# Mutating a nanobody against a response regulatory domain

The target was a response regulatory domain-containing protein from Ascidiaceihabitans: MKCLIVEDDPQLCDILRALMEEMGHDAVCVHSIAAAMRKLACAKYELVVMEYQMPDGTTERLSDHVSMFCPNSRVIMITGNPVFIHGEHSVFTPGVDWLLRKPLPTRDLEALVSYAAKDVDHCPTAMMALP

The starting binder was a 124-residue nanobody: QVQLQESGGGLVQAGGSLRLSCAASGRTYTITSTGWFRQAPGKEREFVAAIFIIPDRTYDADSVKGRFAISRDNAKNTVYLQMNSLKPEDTAVYYCAADILFDHSVSESYYGYWGQGTQVTVSS

The predicted pose of the binder on its target:
């Protein structure tokens, strides 16, 4: 898969990138919502992994954008935000496919990414994302 | 959104069997876990069994261990609860629940989608 990683911490983003590459996927790191939007305008990504809380905003609108304009893309949201403690927000966030809580267990992310890769392969409709 | 519909409840004599079904529709690919809960009159809702896709695992409450088995048919987007050796204390409304949160406990507070419930009555 081609993966977009949206994480403001460069060290954590490098860890996530290395994990995706070890699993046989191509990963691109960005450190802002604006940079993520530029990448989405220029390329297709089968998976977008995003932190919920960024220093300059939340990624809810980014996940909604992916849902609307990238229908073959999947969204994993990673959060330490207490509002997601009981799962209620994840159910009512229409742009998010899966939710992971911090602290992030590497095995859980690996399992979810592998499941997402199988789901992408079962999608028979090859739709062109925005160029 | 995910929608769940239970079926297969009814009246059965003690020692008998029933199979409950939970059919999922909508964005079913987002479901990471499906569970069964039950509520007897005057009691709190309690966990019965759950199945996780990631990792592929099942969990059973001690009160039903060895008698009930949860399973999934991916082609039908349906989860089953096979209930064997039924007892009068198994009488309850059985609810199907599902969620997208990965690797959560089996507490009902983690489940965001719920069915309407199906009545199971076990007579002596």
């Amino acid at each position: 898969m081609k993966c977009l990683i949206v994480e403001d911490d460069p060290q954590l983003c490098d860890i996530l990138r290395a994990l995706m590459e070890e699993m046989g996927h191509d990963a691109v790191c960005v450190h802002s919502i604006a940079a993520a939007m530029r990448k989405l305008a220029c390329a297709k990504y089968e998976l977008v992994v995003m932190e919920y809380q960024m220093p300059d905003g939340t990624t809810e609108r980014l996940s909604d954008h992916v849902s609307m304009f990238c229908p073959n893309s999947r969204v994993i949201m990673i959060t330490g935000n207490p509002v997601f403690i009981h799962g209620e927000h994840s159910v009512f966030t229409p742009g998010v496919d899966w939710l992971l809580r911090k602290p992030l267990p590497t095995r859980d992310l690996e399992a979810l990414v592998s499941y997402a890769a199988k789901d992408v392969d079962h999608c028979p409709t090859a739709m062109m994302a925005l160029p | 959104q995910v929608q769940l519909q239970e079926s297969g409840g009814g009246l059965v004599q003690a020692g008998g069997s029933l199979r409950l079904s939970c059919a999922a529709s909508g964005r079913t690919y987002t479901i990471t876990s499906t569970g069964w809960f039950r509520q007897a009159p005057g009691k709190e809702r309690e966990f019965v069994a759950a199945i996780f896709i990631i990792p592929d695992r099942t969990y059973d409450a001690d009160s039903v261990k060895g008698r009930f088995a949860i399973s999934r048919d991916n082609a039908k987007n349906t989860v089953y609860l096979q209930m064997n050796s039924l007892k009068p204390e198994d009488t309850a409304v059985y609810y199907c629940a599902a969620d997208i949160l990965f690797d959560h406990s089996v507490s009902e507070s983690y489940y965001g989608y719920w069915g309407q419930g199906t009545q199971v009555t076990v007579s002596s």

Numbering is sequential along each chain, rather than following an antibody scheme. The site included a target strand (Trp98 to Arg101), the loop before it (including His86, His89 and Asp97) and a helix face (Asp108, Ala111, Leu112, Tyr115). Of the binder's recognition loops, CDR1 began near Asp97, CDR2 against the helix, and CDR3 along the strand and loop.

All structures and outcomes here came from computational prediction, and none was measured. Each round mutated the incumbent, the best binder so far.

## 1. Ile53→Val

The Ile53→Val variant was predicted to perform on par with the incumbent. Both side chains rested against target Tyr115, suggesting that this CDR2 contact could spare a carbon. Ile53 stayed.

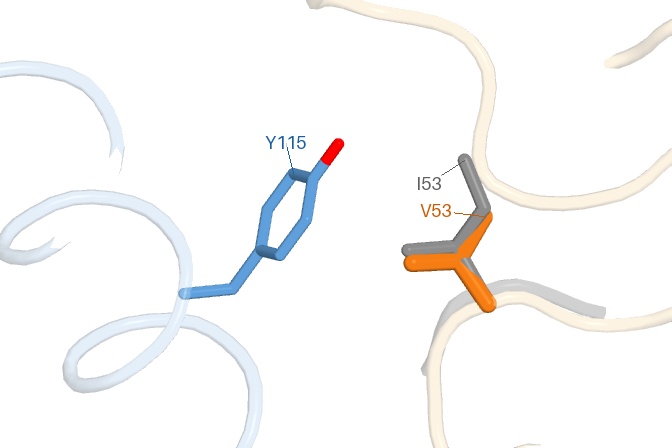
Ile53→Val, with the old side chain in gray, the new in orange and target Tyr115 in blue. Each close-up shows one of several predicted models, with close polar atoms joined by dashes; the discussion ignores those that don't recur across predictions.

## 2. Arg27→Ala

Arg27→Ala was computed to be unfavorable. The CDR1 arginine had formed a salt bridge with target Asp97 and a hydrogen bond to the backbone of target Pro94. Alanine's side chain can make neither, which may explain why the variant could not be placed reliably.

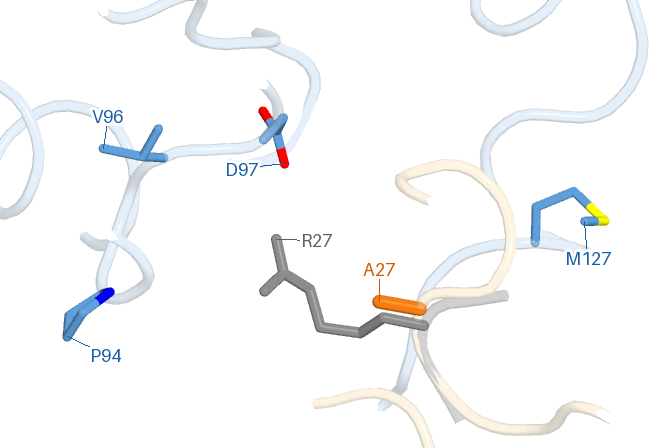
Arg27→Ala beside target Pro94, Val96 and Asp97.

## 3. Leu101→Asp

The modelled Leu101→Asp variant engaged the target less strongly than the incumbent did. This CDR3 leucine had lain against target Leu99 and Arg101, while the variant's position was uncertain. Aspartate might seem a natural partner for arginine, but losing nonpolar contact probably cost more than the charge offered.

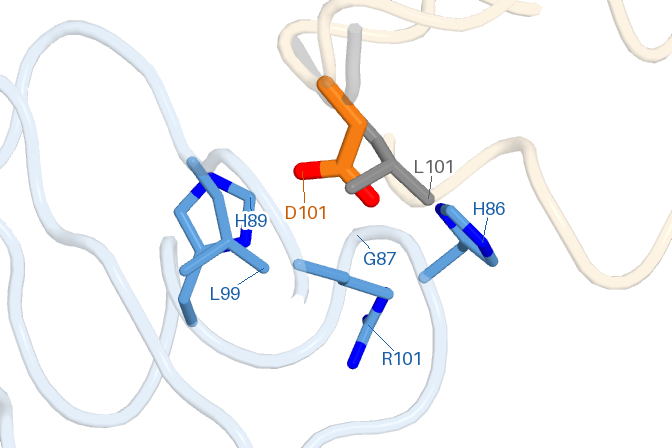
Leu101→Asp near target His89, Leu99 and Arg101.

## 4. Tyr110→Glu

After Tyr110→Glu, predicted binding improved. This CDR3 position traded contact with target His86 for a salt bridge to target Arg101. Binder Asp103 also gained a bridge to that arginine, but had done so in round 1 without benefit, making the glutamate the likelier cause. Glu110 was carried forward.

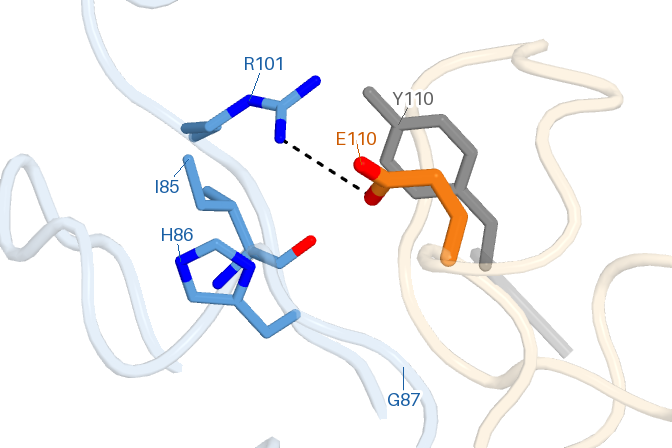
Tyr110→Glu with target His86 and Arg101.

## 5. Gly112→Gln

With Gly112→Gln, the nanobody was expected to bind less strongly. The CDR3 glycine had only grazed target Gly87, and the variant gave no dependable model of the complex. Glutamine may have needed more room, or resisted a backbone shape that glycine allows.

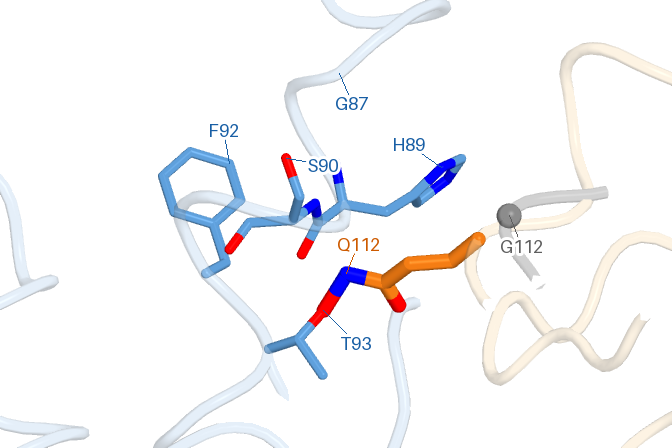
Gly112→Gln near target Gly87, His89 and Ser90.

## 6. Arg27→His + Ile53→Asn

Arg27→His + Ile53→Asn reduced predicted binding. The original residues had engaged target Pro94 and Asp97, and Tyr115, respectively; their replacements could not be located with confidence. Histidine is shorter than arginine and mostly uncharged, while asparagine is polar, so either mutation could have been responsible.

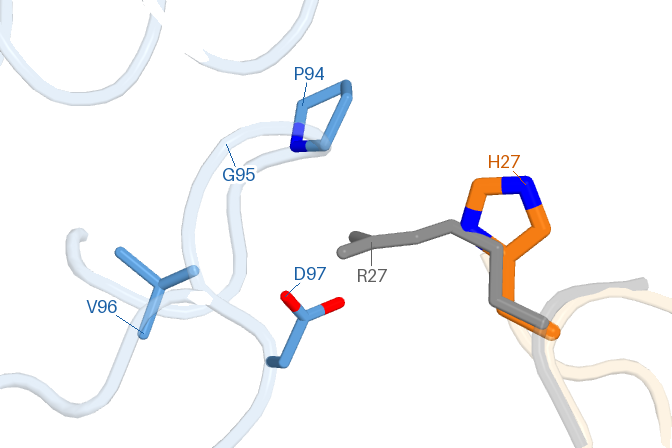
Arg27→His beside target Pro94 and Asp97.

## 7. Asp103→Glu

The Asp103→Glu variant performed about as well as the incumbent in the prediction. The longer CDR3 acid kept the salt bridge to target Arg101 and also leaned against it, while binder Thr30 gained a backbone hydrogen bond to target Trp98. These additions brought no clear advantage, and Asp103 stayed.

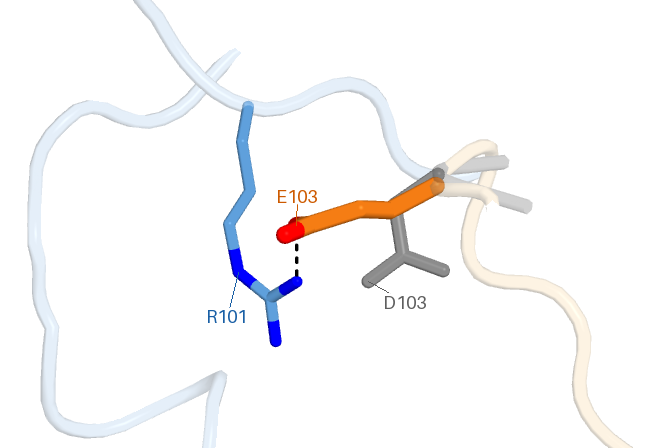
Asp103→Glu beside target Arg101.

## 8. Ile53→Ser

The prediction for Ile53→Ser was unfavorable. Isoleucine had touched target Tyr115, whereas the serine variant had no well-defined placement. Since valine had been tolerated, the aromatic ring seemed to need a nonpolar partner.

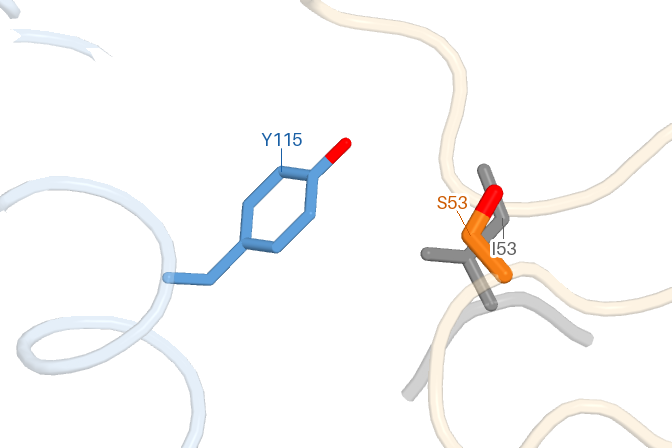
Ile53→Ser beside target Tyr115.

## 9. Tyr29→Asn

The Tyr29→Asn variant was predicted to engage the target less strongly than the incumbent. The CDR1 tyrosine had pressed against target Arg74 and Asp97, hydrogen-bonding to Asp97 and, through backbone, to Trp98. No trustworthy arrangement emerged with asparagine, which can hydrogen-bond but probably could not replace the ring's broad surface.

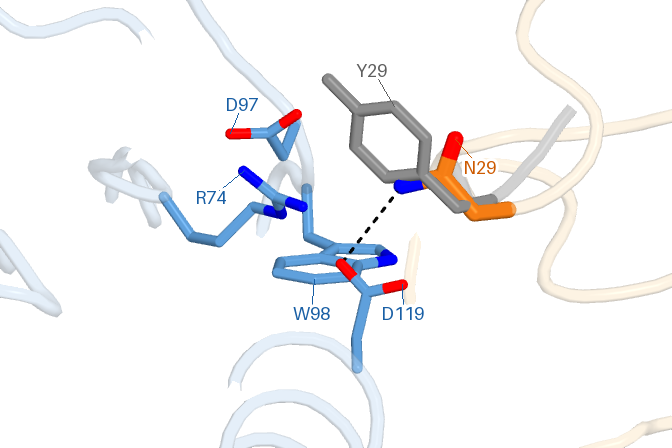
Tyr29→Asn among target Arg74, Asp97, Trp98 and Asp119.

## 10. Ile100→Leu + Asp103→Tyr

After Ile100→Leu + Asp103→Tyr, computed binding deteriorated. In CDR3, Ile100 had shared a backbone hydrogen bond with target Leu99, and Asp103 had paired with target Arg101. The variant's contacts were uncertain, and the effects of altered branching and lost charge could not be separated.

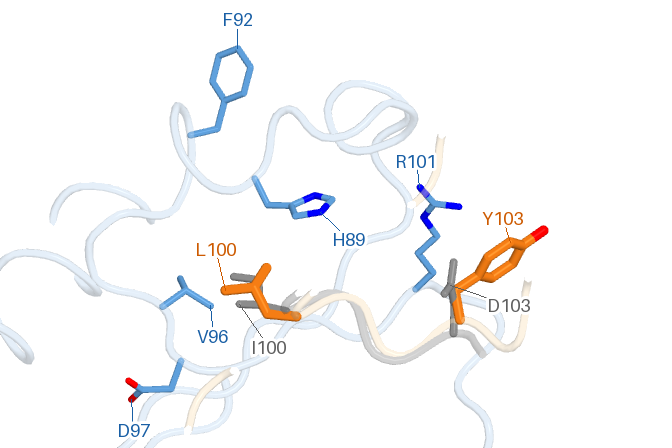
Ile100→Leu + Asp103→Tyr near target His89, Asp97 and Arg101.

## 11. Ile100→Met

With Ile100→Met, the nanobody was expected to bind about as strongly as before. The backbone hydrogen bond to target Leu99 survived, as suits an interaction that uses no side-chain atoms. The incumbent was unchanged.

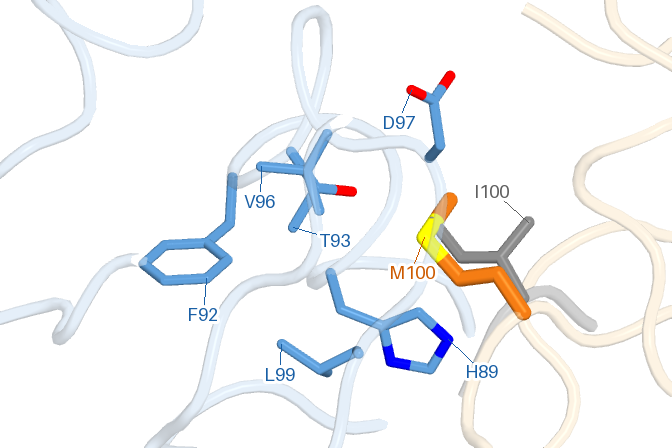
Ile100→Met near target His89, Val96, Asp97 and Leu99.

## 12. Thr30→Arg + Phe102→Val

Thr30→Arg + Phe102→Val boosted predicted binding. In CDR1, threonine had simply touched target Asp97. Arginine added a salt bridge to it, hydrogen bonds to the backbone of target Pro94 and Val96, and a backbone hydrogen bond to Trp98. Binder Arg27 lost its bonds to Pro94 and Asp97, so Arg30 apparently took over its role.

In CDR3, Val102 preserved phenylalanine's backbone bond to target Leu99 and its contacts with Leu100 and Asp108, and also reached Leu112. Binder Tyr29 gained a backbone hydrogen bond to target Tyr115, while binder Asp103 lost its salt bridge and settled beside the like-charged target Asp108. Both mutations were carried forward, though neither could be credited alone.

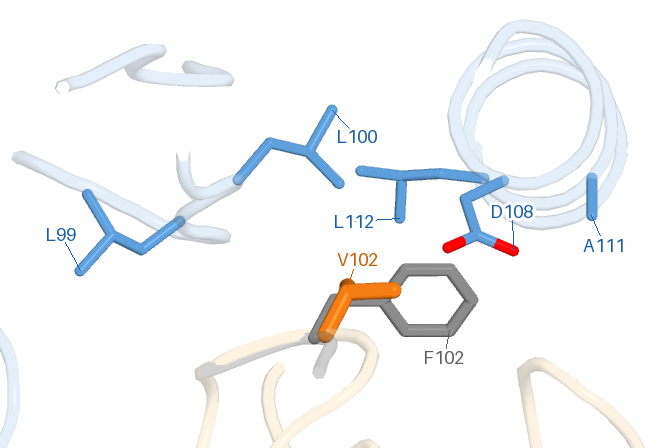
Phe102→Val among target Leu99, Leu100, Asp108 and Leu112.

## 13. Tyr29→Ser + Arg30→Asn

The Tyr29→Ser + Arg30→Asn variant was predicted to perform worse than the incumbent. Tyrosine had spread across target Arg74, Asp97, Trp98 and Asp119; serine merely brushed Trp98, Tyr115 and Asp119. Asn30 hydrogen-bonded to target Asp97 but lacked arginine's salt bridge and its bonds to Pro94 and Val96. Binder Arg27 recovered its own bridge, evidently without offsetting the combined losses.

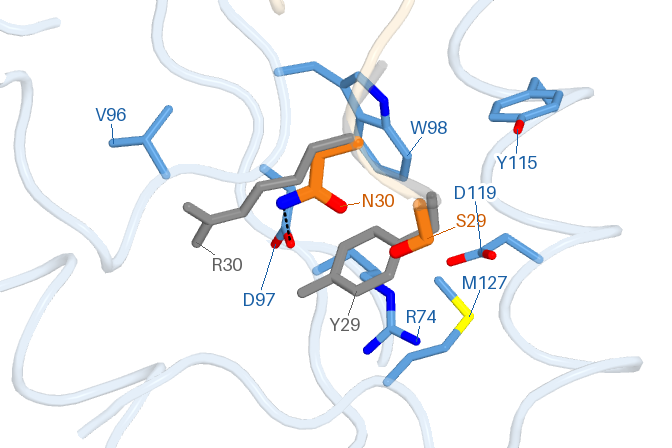
Tyr29→Ser + Arg30→Asn with target Arg74, Asp97, Trp98, Tyr115 and Asp119.

## 14. Phe52→Tyr

Phe52→Tyr was computed to be favorable. Neither residue made a consistent target contact from this CDR2 position, so the contacts did not explain the gain. Tyr52 joined the incumbent.

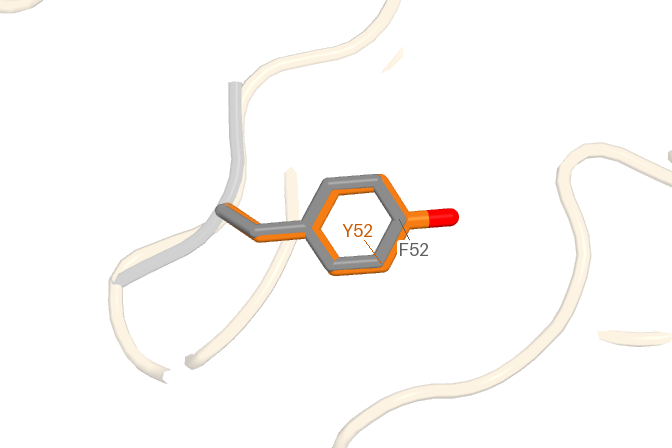
Phe52→Tyr, with no target residue near enough to be drawn.

## 15. Ile100→Asn

The modelled Ile100→Asn variant engaged the target more strongly than the incumbent did. By now, isoleucine lay against target His89, Val96, Asp97 and Trp98. Asparagine kept the Asp97 contact and the backbone bond to Leu99, and added hydrogen bonds to the backbone of Val96 and Asp97. Its amide probably satisfied polar groups that isoleucine and methionine could not. Asn100 was kept.

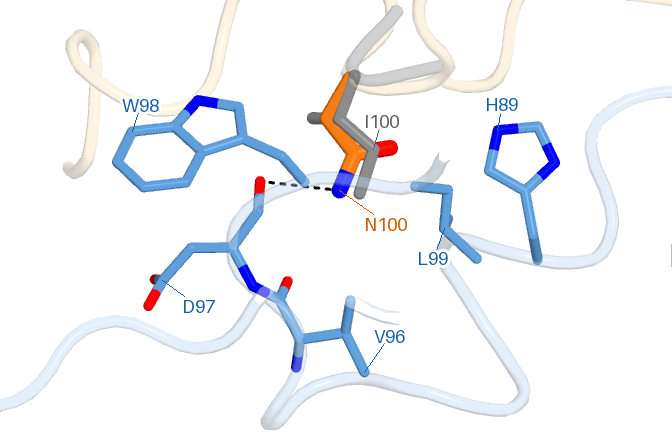
Ile100→Asn beside target Val96, Asp97 and Leu99.

## 16. Gly112→Pro

After Gly112→Pro, predicted binding deteriorated. Glycine had skimmed target Gly87 and Ser90, whereas proline sat against His89 and Ser90. Other contacts appeared, including a salt bridge from binder Glu108 to target Arg101. However, binder Ser109 lost its backbone bond to target Gly87, and binder Asp99 no longer rested on target His89. As with glutamine, replacing glycine may have disturbed the shape of CDR3. Gly112 stayed.

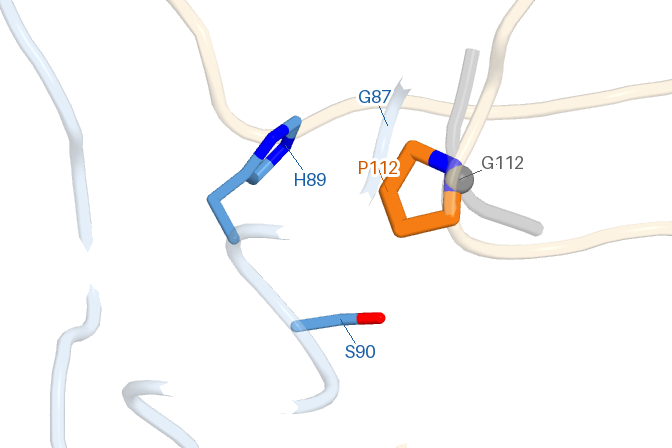
Gly112→Pro near target Gly87, His89 and Ser90.

## The resulting design and what the target wants

The best design carried Thr30→Arg + Phe52→Tyr + Ile100→Asn + Phe102→Val + Tyr110→Glu and was predicted to be far better than the start, with a confidently modelled interface: QVQLQESGGGLVQAGGSLRLSCAASGRTYRITSTGWFRQAPGKEREFVAAIYIIPDRTYDADSVKGRFAISRDNAKNTVYLQMNSLKPEDTAVYYCAADNLVDHSVSESEYGYWGQGTQVTVSS

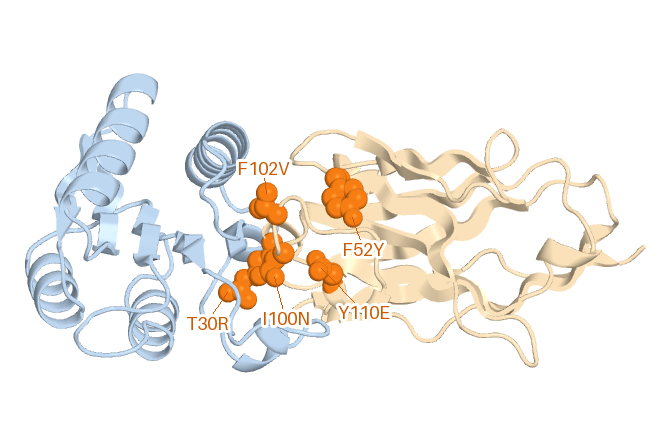
The final complex, with the target in pale blue, the binder in pale orange and the mutated side chains as orange spheres.

Around target Asp97, the predictions favored a broad aromatic residue at binder position 29 and a CDR1 arginine, ultimately at position 30. Against the target helix they favored nonpolar contact, supplied by binder Ile53 and Ile54, although the latter was never varied.

Along the target strand, they favored backbone bonds from binder positions 100 and 102 to target Leu99, with an amide side chain at 100, leucine at 101 and an acid at 110 to meet target Arg101. Binder Val102 was favored only in the company of Arg30, never having been tested alone, and Tyr52 helped for reasons that remained unclear.

The predictions argued against polar replacements at binder position 53, an acid at 101, shrinking Tyr29, removing the CDR1 arginine that paired with target Asp97, and replacing Gly112, even when doing so created new contacts.